# Editing a minibinder against an Arthrobacter MarR-type protein

The target was an HTH (helix-turn-helix) MarR-type domain-containing protein from Arthrobacter; the sequence used may represent only one domain.

Target sequence: MTSATGNHLSDPEDLPMVDLLRRCSIYLAGVEKDLAEKAGLNTTDARALALIVEADAGVEAFSPRVLADVLDVSTASMTAVTDRLEKAGLVERRPNIADRRKICLHPTSHGSAVHVHIQSGLRETITESLAPLSAQDSDAFHRGLRALAQL

Starting sequence of the 63-residue minibinder: MVRTFLFELNGGIMEVLAVMGKIYFFYVDDNGRSFEAKIKYPNADELTEEEAKELAEEVLAAQ

This is the structural model for those sequences.
Amino acid sequence: MTSATGNHLSDPEDLPMVDLLRRCSIYLAGVEKDLAEKAGLNTTDARALALIVEADAGVEAFSPRVLADVLDVSTASMTAVTDRLEKAGLVERRPNIADRRKICLHPTSHGSAVHVHIQSGLRETITESLAPLSAQDSDAFHRGLRALAQL
Amino acid sequence: MVRTFLFELNGGIMEVLAVMGKIYFFYVDDNGRSFEAKIKYPNADELTEEEAKELAEEVLAAQ
Repeated sequence: MTSATGNHLSDPEDLPMVDLLRRCSIYLAGVEKDLAEKAGLNTTDARALALIVEADAGVEAFSPRVLADVLDVSTASMTAVTDRLEKAGLVERRPNIADRRKICLHPTSHGSAVHVHIQSGLRETITESLAPLSAQDSDAFHRGLRALAQL
Repeated sequence: MVRTFLFELNGGIMEVLAVMGKIYFFYVDDNGRSFEAKIKYPNADELTEEEAKELAEEVLAAQ
């Protein structure tokens, strides 16, 4: 009972890949939201913090304007985000080294720690979910994810 | 998730920021010439330094 059923999307027990990916996306977004809220952040705050922390310290390209473009939010929304992050002691504003008229955002040590905590929680959740897989299946899944991410 | 690069090109500084399927370029030189550019690049978070420099040189030449 493997050839026709296993090779055909009509099998009702095999959810389409797109539906599985949508379910995973909703689940992971919820986990991220919960972790961010425990740190006193909404999801946009956490994502902005992540970008600021992950930037190389030697490059000062992240201004509020660039962050707004990357996260696809209004400049007014990003101003509110950066104000909240600064008030919480997670980021600070500094003049850009190459053009001191521009403002760039840098993480504080506390901001970096908050980001690492959120990322660790997300990583642990994923690890626990995938723990039942054999090494072979885990490797195949990883290769599939890289293909979907166009890596 | 975020790749950043810094290059000294044609008497100026090129900052390159690769994030979420895009690459941003910020250039300023000793004469006050500056520009910004942005391109779509699906594998931006895997951009190598060599690739970043080639793109930076191409972008600068196109200005």

The site on the target comprised helical surface within Arg47–Ala55 and Arg65–Val70, the intervening Gly58–Phe62 loop, the Asn96–Lys102 loop and the C-terminus. The binder faced it with four strands and their adjoining loops.

All structures and effects on binding were computed; none was measured. Each round edited the binder and compared the result with the baseline, the best design up to that point.

## The strands facing the target's helix and loops

Round 1 combined Y24L and E36K, and predicted affinity fell sharply. The model could not place this variant reliably. Binder Tyr24, on strand 3, had rested on target Val66 and Val70 and hydrogen-bonded to Asp69, while Glu36, on strand 4, had formed salt bridges with target Arg65 and Lys102. Leucine lacks the hydroxyl, and lysine would bring like charges together, so either edit could have been responsible.

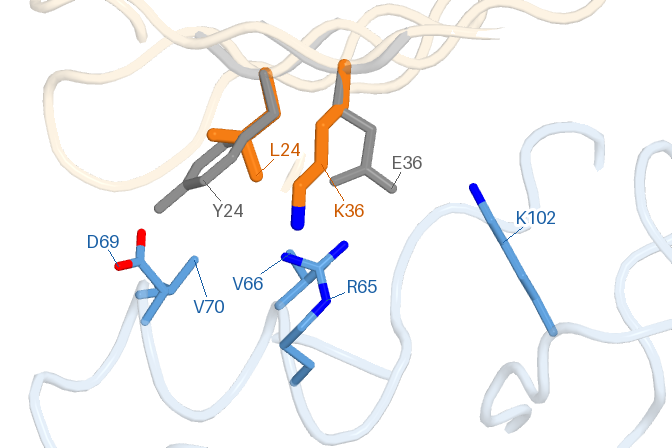
Y24L and E36K laid onto the earlier design's pose near target Arg65, Val66, Asp69, Val70 and Lys102, with old side chains gray, new ones orange and target residues blue. Dashes in these pictures mark polar contacts in a single prediction; the discussion ignores those that don't recur across predictions.

In round 2, V28F left the modelled interaction essentially unchanged. Valine on strand 3 had packed against target Ala98, whereas phenylalanine only grazed it, suggesting that extra bulk found little use there.

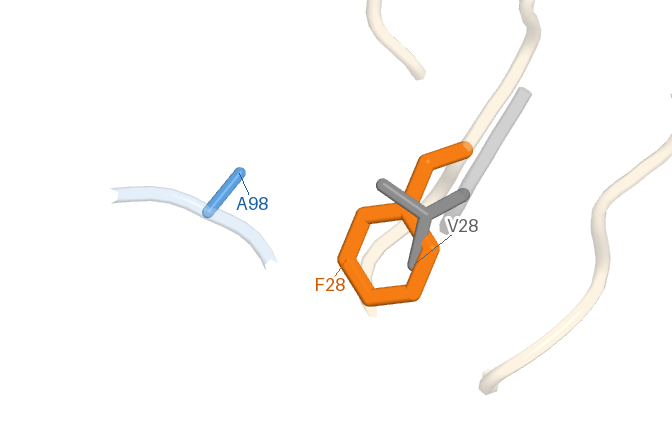
V28F beside target Ala98.

Round 3 tested E15R, which ranked level with the baseline. On strand 2, glutamate had made only glancing contacts with both target loops. Arginine packed against target Glu60 and formed a salt bridge with it, but binder Val28 lost its packing on Ala98, possibly offsetting the gain.

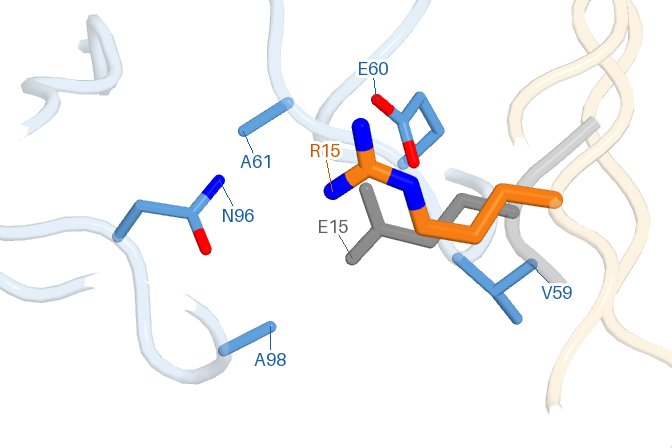
E15R with target Val59, Glu60, Ala61, Asn96 and Ala98.

## The N-terminal segment and the neighbouring strands

V2H, in round 4, was predicted to weaken binding. Valine in the binder's N-terminal loop had nestled against target Leu51, Glu54, Ala55 and Phe62; with histidine, no dependable pose emerged. A larger, polar ring probably suited this mostly hydrophobic patch poorly.

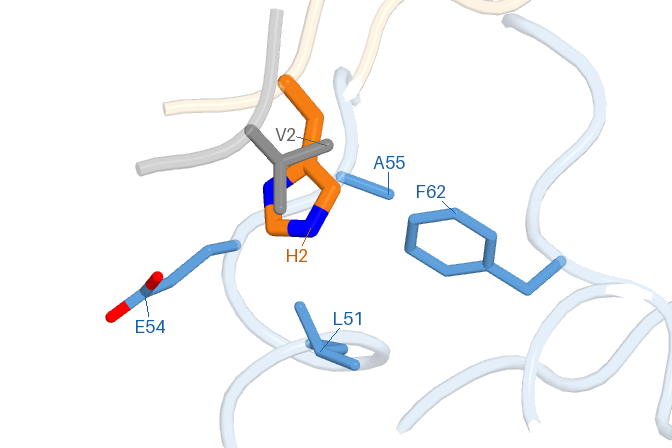
V2H with target Leu51, Glu54, Ala55 and Phe62.

Round 5 paired M1P with E15Q, and the modelled interaction became stronger. Proline, like methionine before it, only brushed target Glu54. Gln15 replaced glutamate's marginal contacts with a hydrogen bond to target Asn96 and packing on Ala98. A neutral amide may sit more comfortably near acidic Glu60, although the edits were not tested separately. Both entered the baseline.

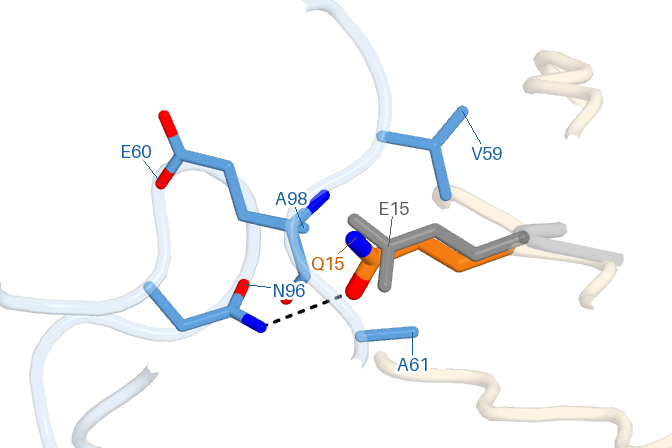
E15Q with target Val59, Glu60, Ala61, Asn96 and Ala98.

With L17F and E36P in round 6, the design was much less likely to bind, by the model. On strand 2, phenylalanine extended leucine's packing on target Phe62 to Glu60 and Ala61. Pro36, however, gave up the salt bridges to target Arg65 and Lys102, and proline lacks the backbone NH used in strand pairing. These losses may have outweighed the added packing, or the ring may itself have fitted badly.

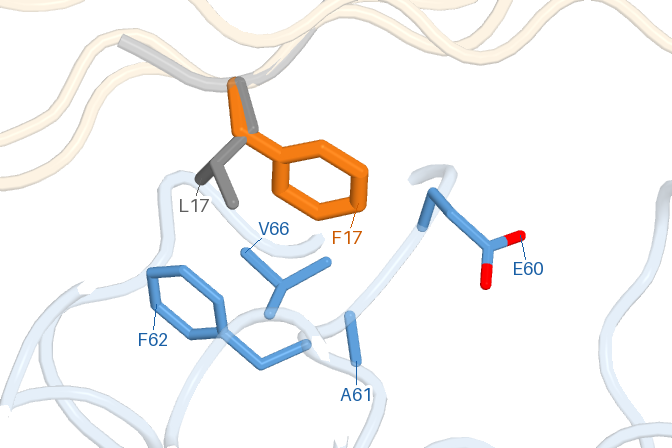
L17F with target Glu60, Ala61, Phe62 and Val66.

Round 7 introduced K22M and N43G, with no appreciable change in predicted affinity. On strand 3, lysine's faint contact with target Asp69 disappeared. In the loop after strand 4, asparagine had skimmed target Gln150 and Leu151, and glycine made a backbone-to-backbone hydrogen bond with Gln150. Either both effects were small or they cancelled.

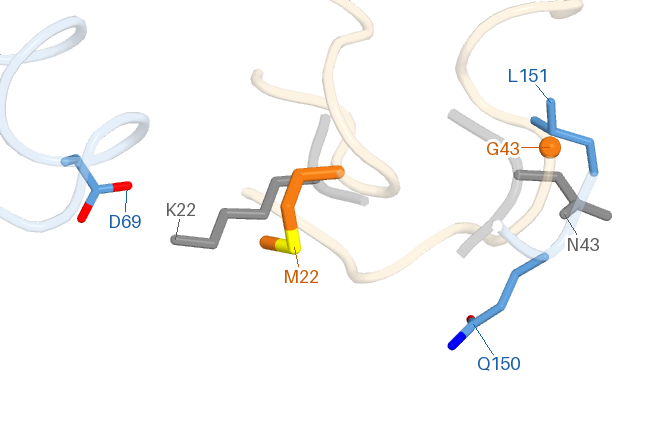
N43G and K22M with target Asp69, Gln150 and Leu151.

L17I ranked lower in round 8. Isoleucine kept leucine's packing on target Phe62 and added Ala61, so the contacts did not account for the decline.

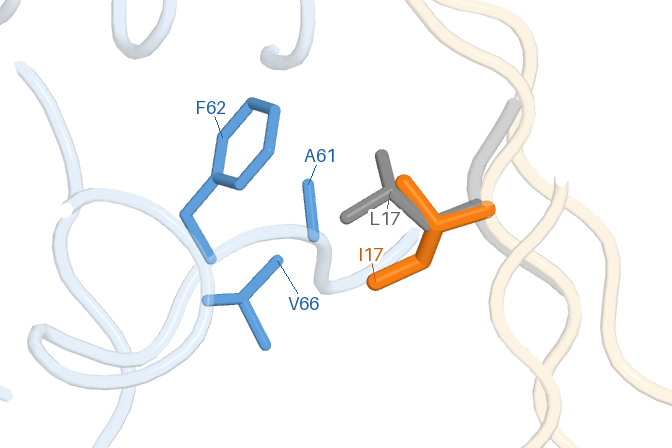
L17I with target Ala61, Phe62 and Val66.

In round 9, F5R was predicted to weaken binding greatly. Binder Phe5, on strand 1, had scarcely reached target Val59, yet the variant had no reliable pose. Side chains alternate sides along a strand, and Thr4 and Leu6 faced the target, so Phe5 may have supported the binder's own core, where a charge would be disruptive.

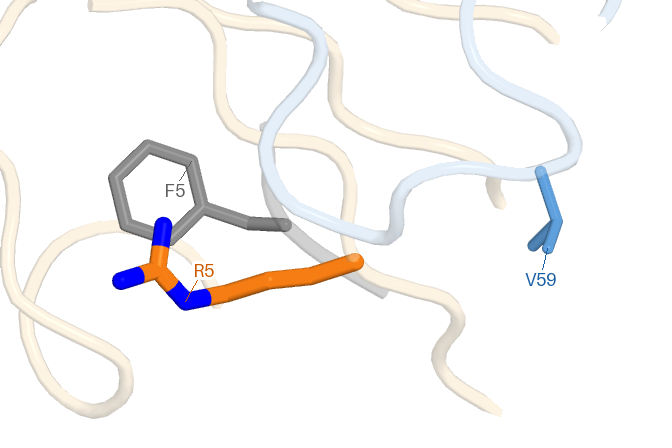
F5R near target Val59.

Round 10 combined P1S and E36N, and predicted affinity decreased. Ser1 made a backbone hydrogen bond to target Glu54, which proline had only brushed. Neutral Asn36 kept no lasting target contact, making the lost salt bridges to Arg65 and Lys102 the likelier cause.

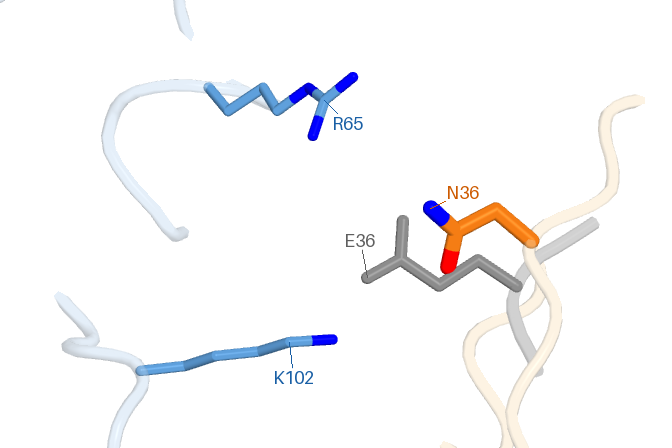
E36N with target Arg65 and Lys102.

## The central strands and the binder's edges

Round 11 brought together Y24K, F26Y and N43F, and the design ranked far lower. Its position on the target was uncertain. Tyr24 had hydrogen-bonded to target Asp69 and packed on Asp69 and Val70, Phe26 on the same strand had covered Val66, and Asn43 had been peripheral. Losing the Tyr24 ring was a plausible cost, but no single edit could be blamed.

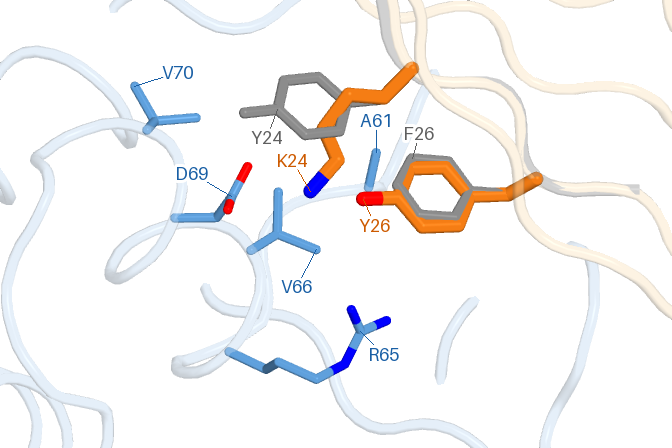
Y24K and F26Y laid onto the earlier design's pose near target Ala61, Arg65, Val66, Asp69 and Val70.

L17R, F26Y and D45S, in round 12, made the modelled interaction much weaker. Again the pose was unresolved. Arginine put a charge where leucine had packed on target Phe62, tyrosine added a hydroxyl to the ring that had met Val66, and serine replaced a loop aspartate that only grazed Leu151. F26Y appeared in both this round and the previous one, but was never tried alone.

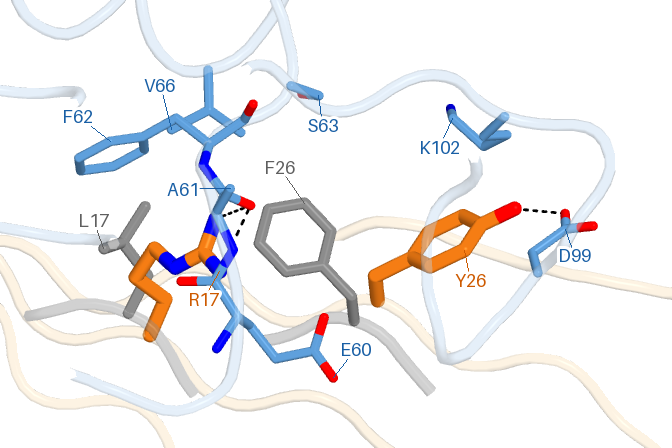
L17R and F26Y with target Glu60, Ala61, Phe62, Ser63, Val66, Asp99 and Lys102.

Round 13 tested L6Q, and predicted affinity held steady. Leucine on strand 1 had only a slight contact with target Val59 in this baseline, and glutamine had no persistent one, so little seemed to be at stake.

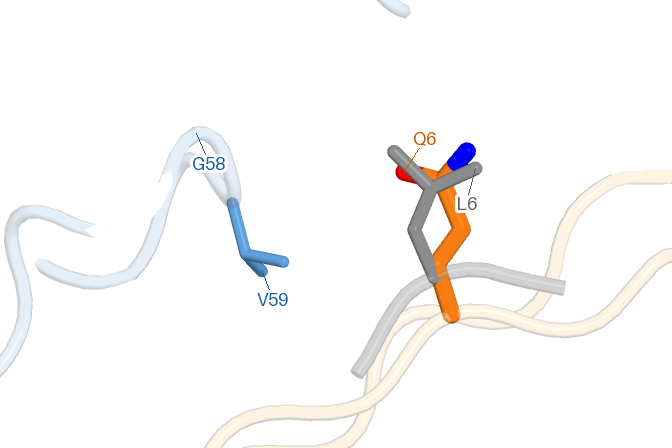
L6Q near target Gly58 and Val59.

In round 14, M20E, F26H and E46Q together were predicted to strengthen binding. His26 exchanged phenylalanine's contact with target Val66 for packing on Asp99 and Lys102 and a hydrogen bond to Asp99, plausibly because imidazole offers both a flat ring and polar nitrogens. In the binder's loops, Glu20 lost methionine's light contact with target Val70, and Gln46 traded a salt bridge with Arg146 for a slight contact with Leu151. Elsewhere, binder Thr4 gained packing on target Glu60, and binder Lys22 a salt bridge with Asp69. Credit could not be apportioned, and all three edits were carried forward.

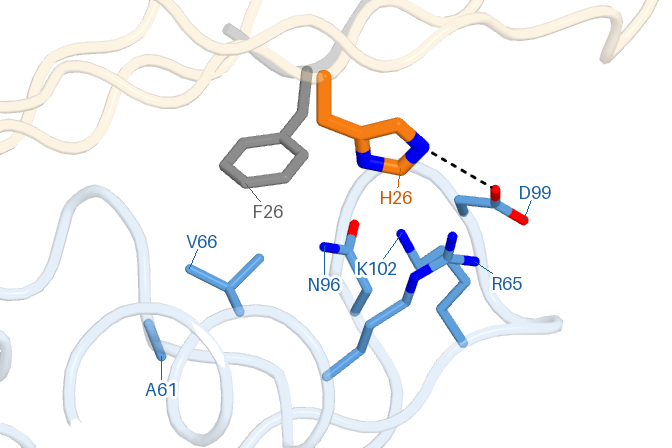
F26H with target Ala61, Arg65, Val66, Asn96, Asp99 and Lys102.

## The contacts with the target's charged surface

Round 15 paired H26S with K38I, leaving the design less likely to bind, by the model. Serine lost histidine's hold on target Asp99 and only brushed Lys102, while isoleucine on strand 4 removed lysine's salt bridge with Asp69. Binder Val28 also lost its packing on Asp99. A new salt bridge between binder Glu20 and target Arg47 apparently did not compensate.

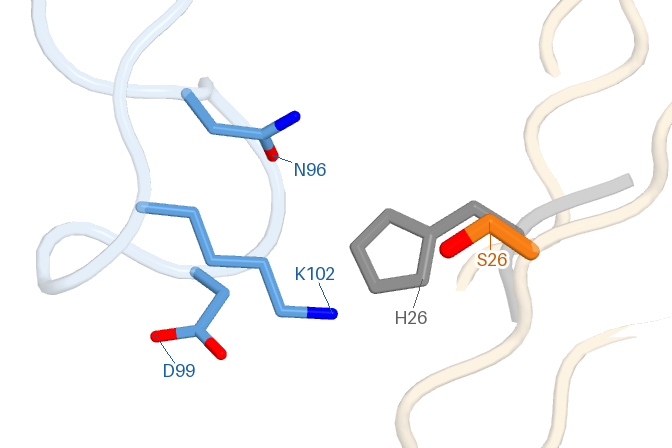
H26S with target Asn96, Asp99 and Lys102.

Round 16 applied L17I to the current baseline, and predicted affinity increased. Isoleucine retained the contact with target Phe62 and added packing on Glu60, while binder Glu20 paired with Arg47. The same edit had ranked lower in round 8, before M20E, F26H and E46Q, suggesting that its value depended on the surrounding residues. It joined the baseline.

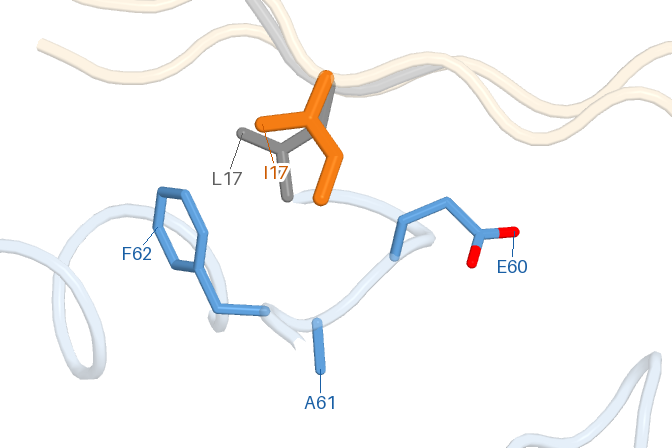
L17I with target Glu60, Ala61 and Phe62.

With L6K and E36D in round 17, the design ranked higher. Lys6 packed on target Glu60, where leucine had only skimmed Val59 and Glu60; its positive charge may have suited that acidic neighbour, although no salt bridge was seen. The shorter Asp36 preserved the salt bridges with target Arg65 and Lys102. Both edits were kept, their separate contributions unknown.

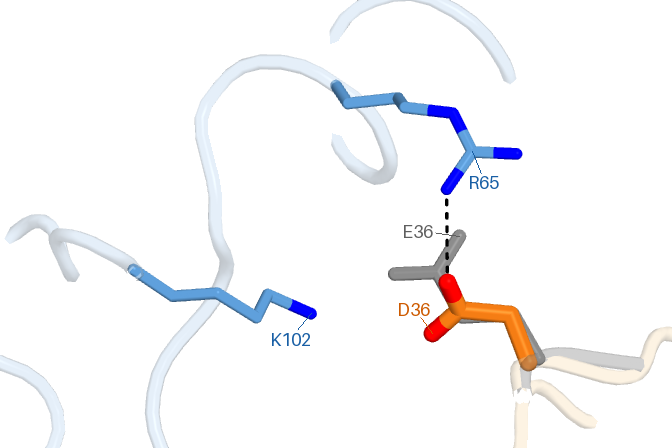
E36D with target Arg65 and Lys102.

## The overall interface

The best design came from round 17 and carried M1P, L6K, E15Q, L17I, M20E, F26H, E36D and E46Q. It ranked far higher than the starting design, and its interface was predicted with confidence.

Final sequence: PVRTFKFELNGGIMQVIAVEGKIYFHYVDDNGRSFDAKIKYPNADQLTEEEAKELAEEVLAAQ

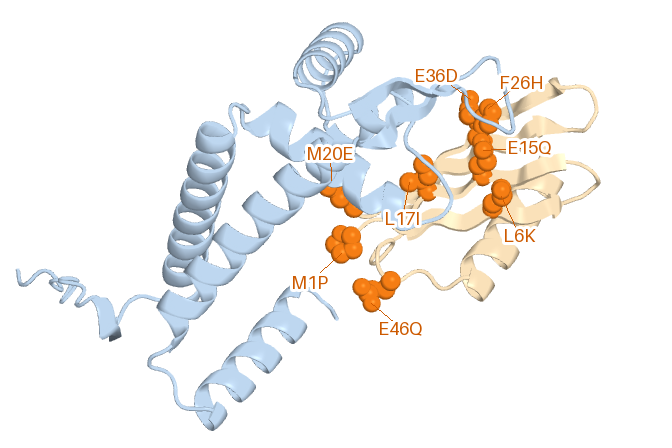
The whole final complex, with the target pale blue, the binder pale orange and side chains that differ from the start shown as orange spheres.

The predictions favored a hydrophobic patch bordered by complementary charges. Binder Val2, Ile17 and Val19 gathered on target Phe62, and Tyr24 covered Val66 and Val70 while hydrogen-bonding to Asp69. Position 2 favored valine over histidine, and position 17 an aliphatic side chain, with the choice between leucine and isoleucine depending on context.

Around this patch, the higher-ranked designs kept an acid at binder position 36 for target Arg65 and Lys102, and lysines at 22 and 38 near Asp69. In the best design, binder Glu20 met target Arg47, Gln15 hydrogen-bonded to Glu60 and Asn96, His26 to Asp99 and Lys102, and Thr4 and Lys6 lay against Glu60.

The predictions argued against arginine at binder position 5 and histidine at 2. With less certainty, because the edits came in combinations, they also disfavored removing the negative charge at 36, replacing Tyr24 or Lys38, placing tyrosine or serine at 26, and placing arginine or phenylalanine at 17. Added contacts alone did not ensure stronger predicted binding.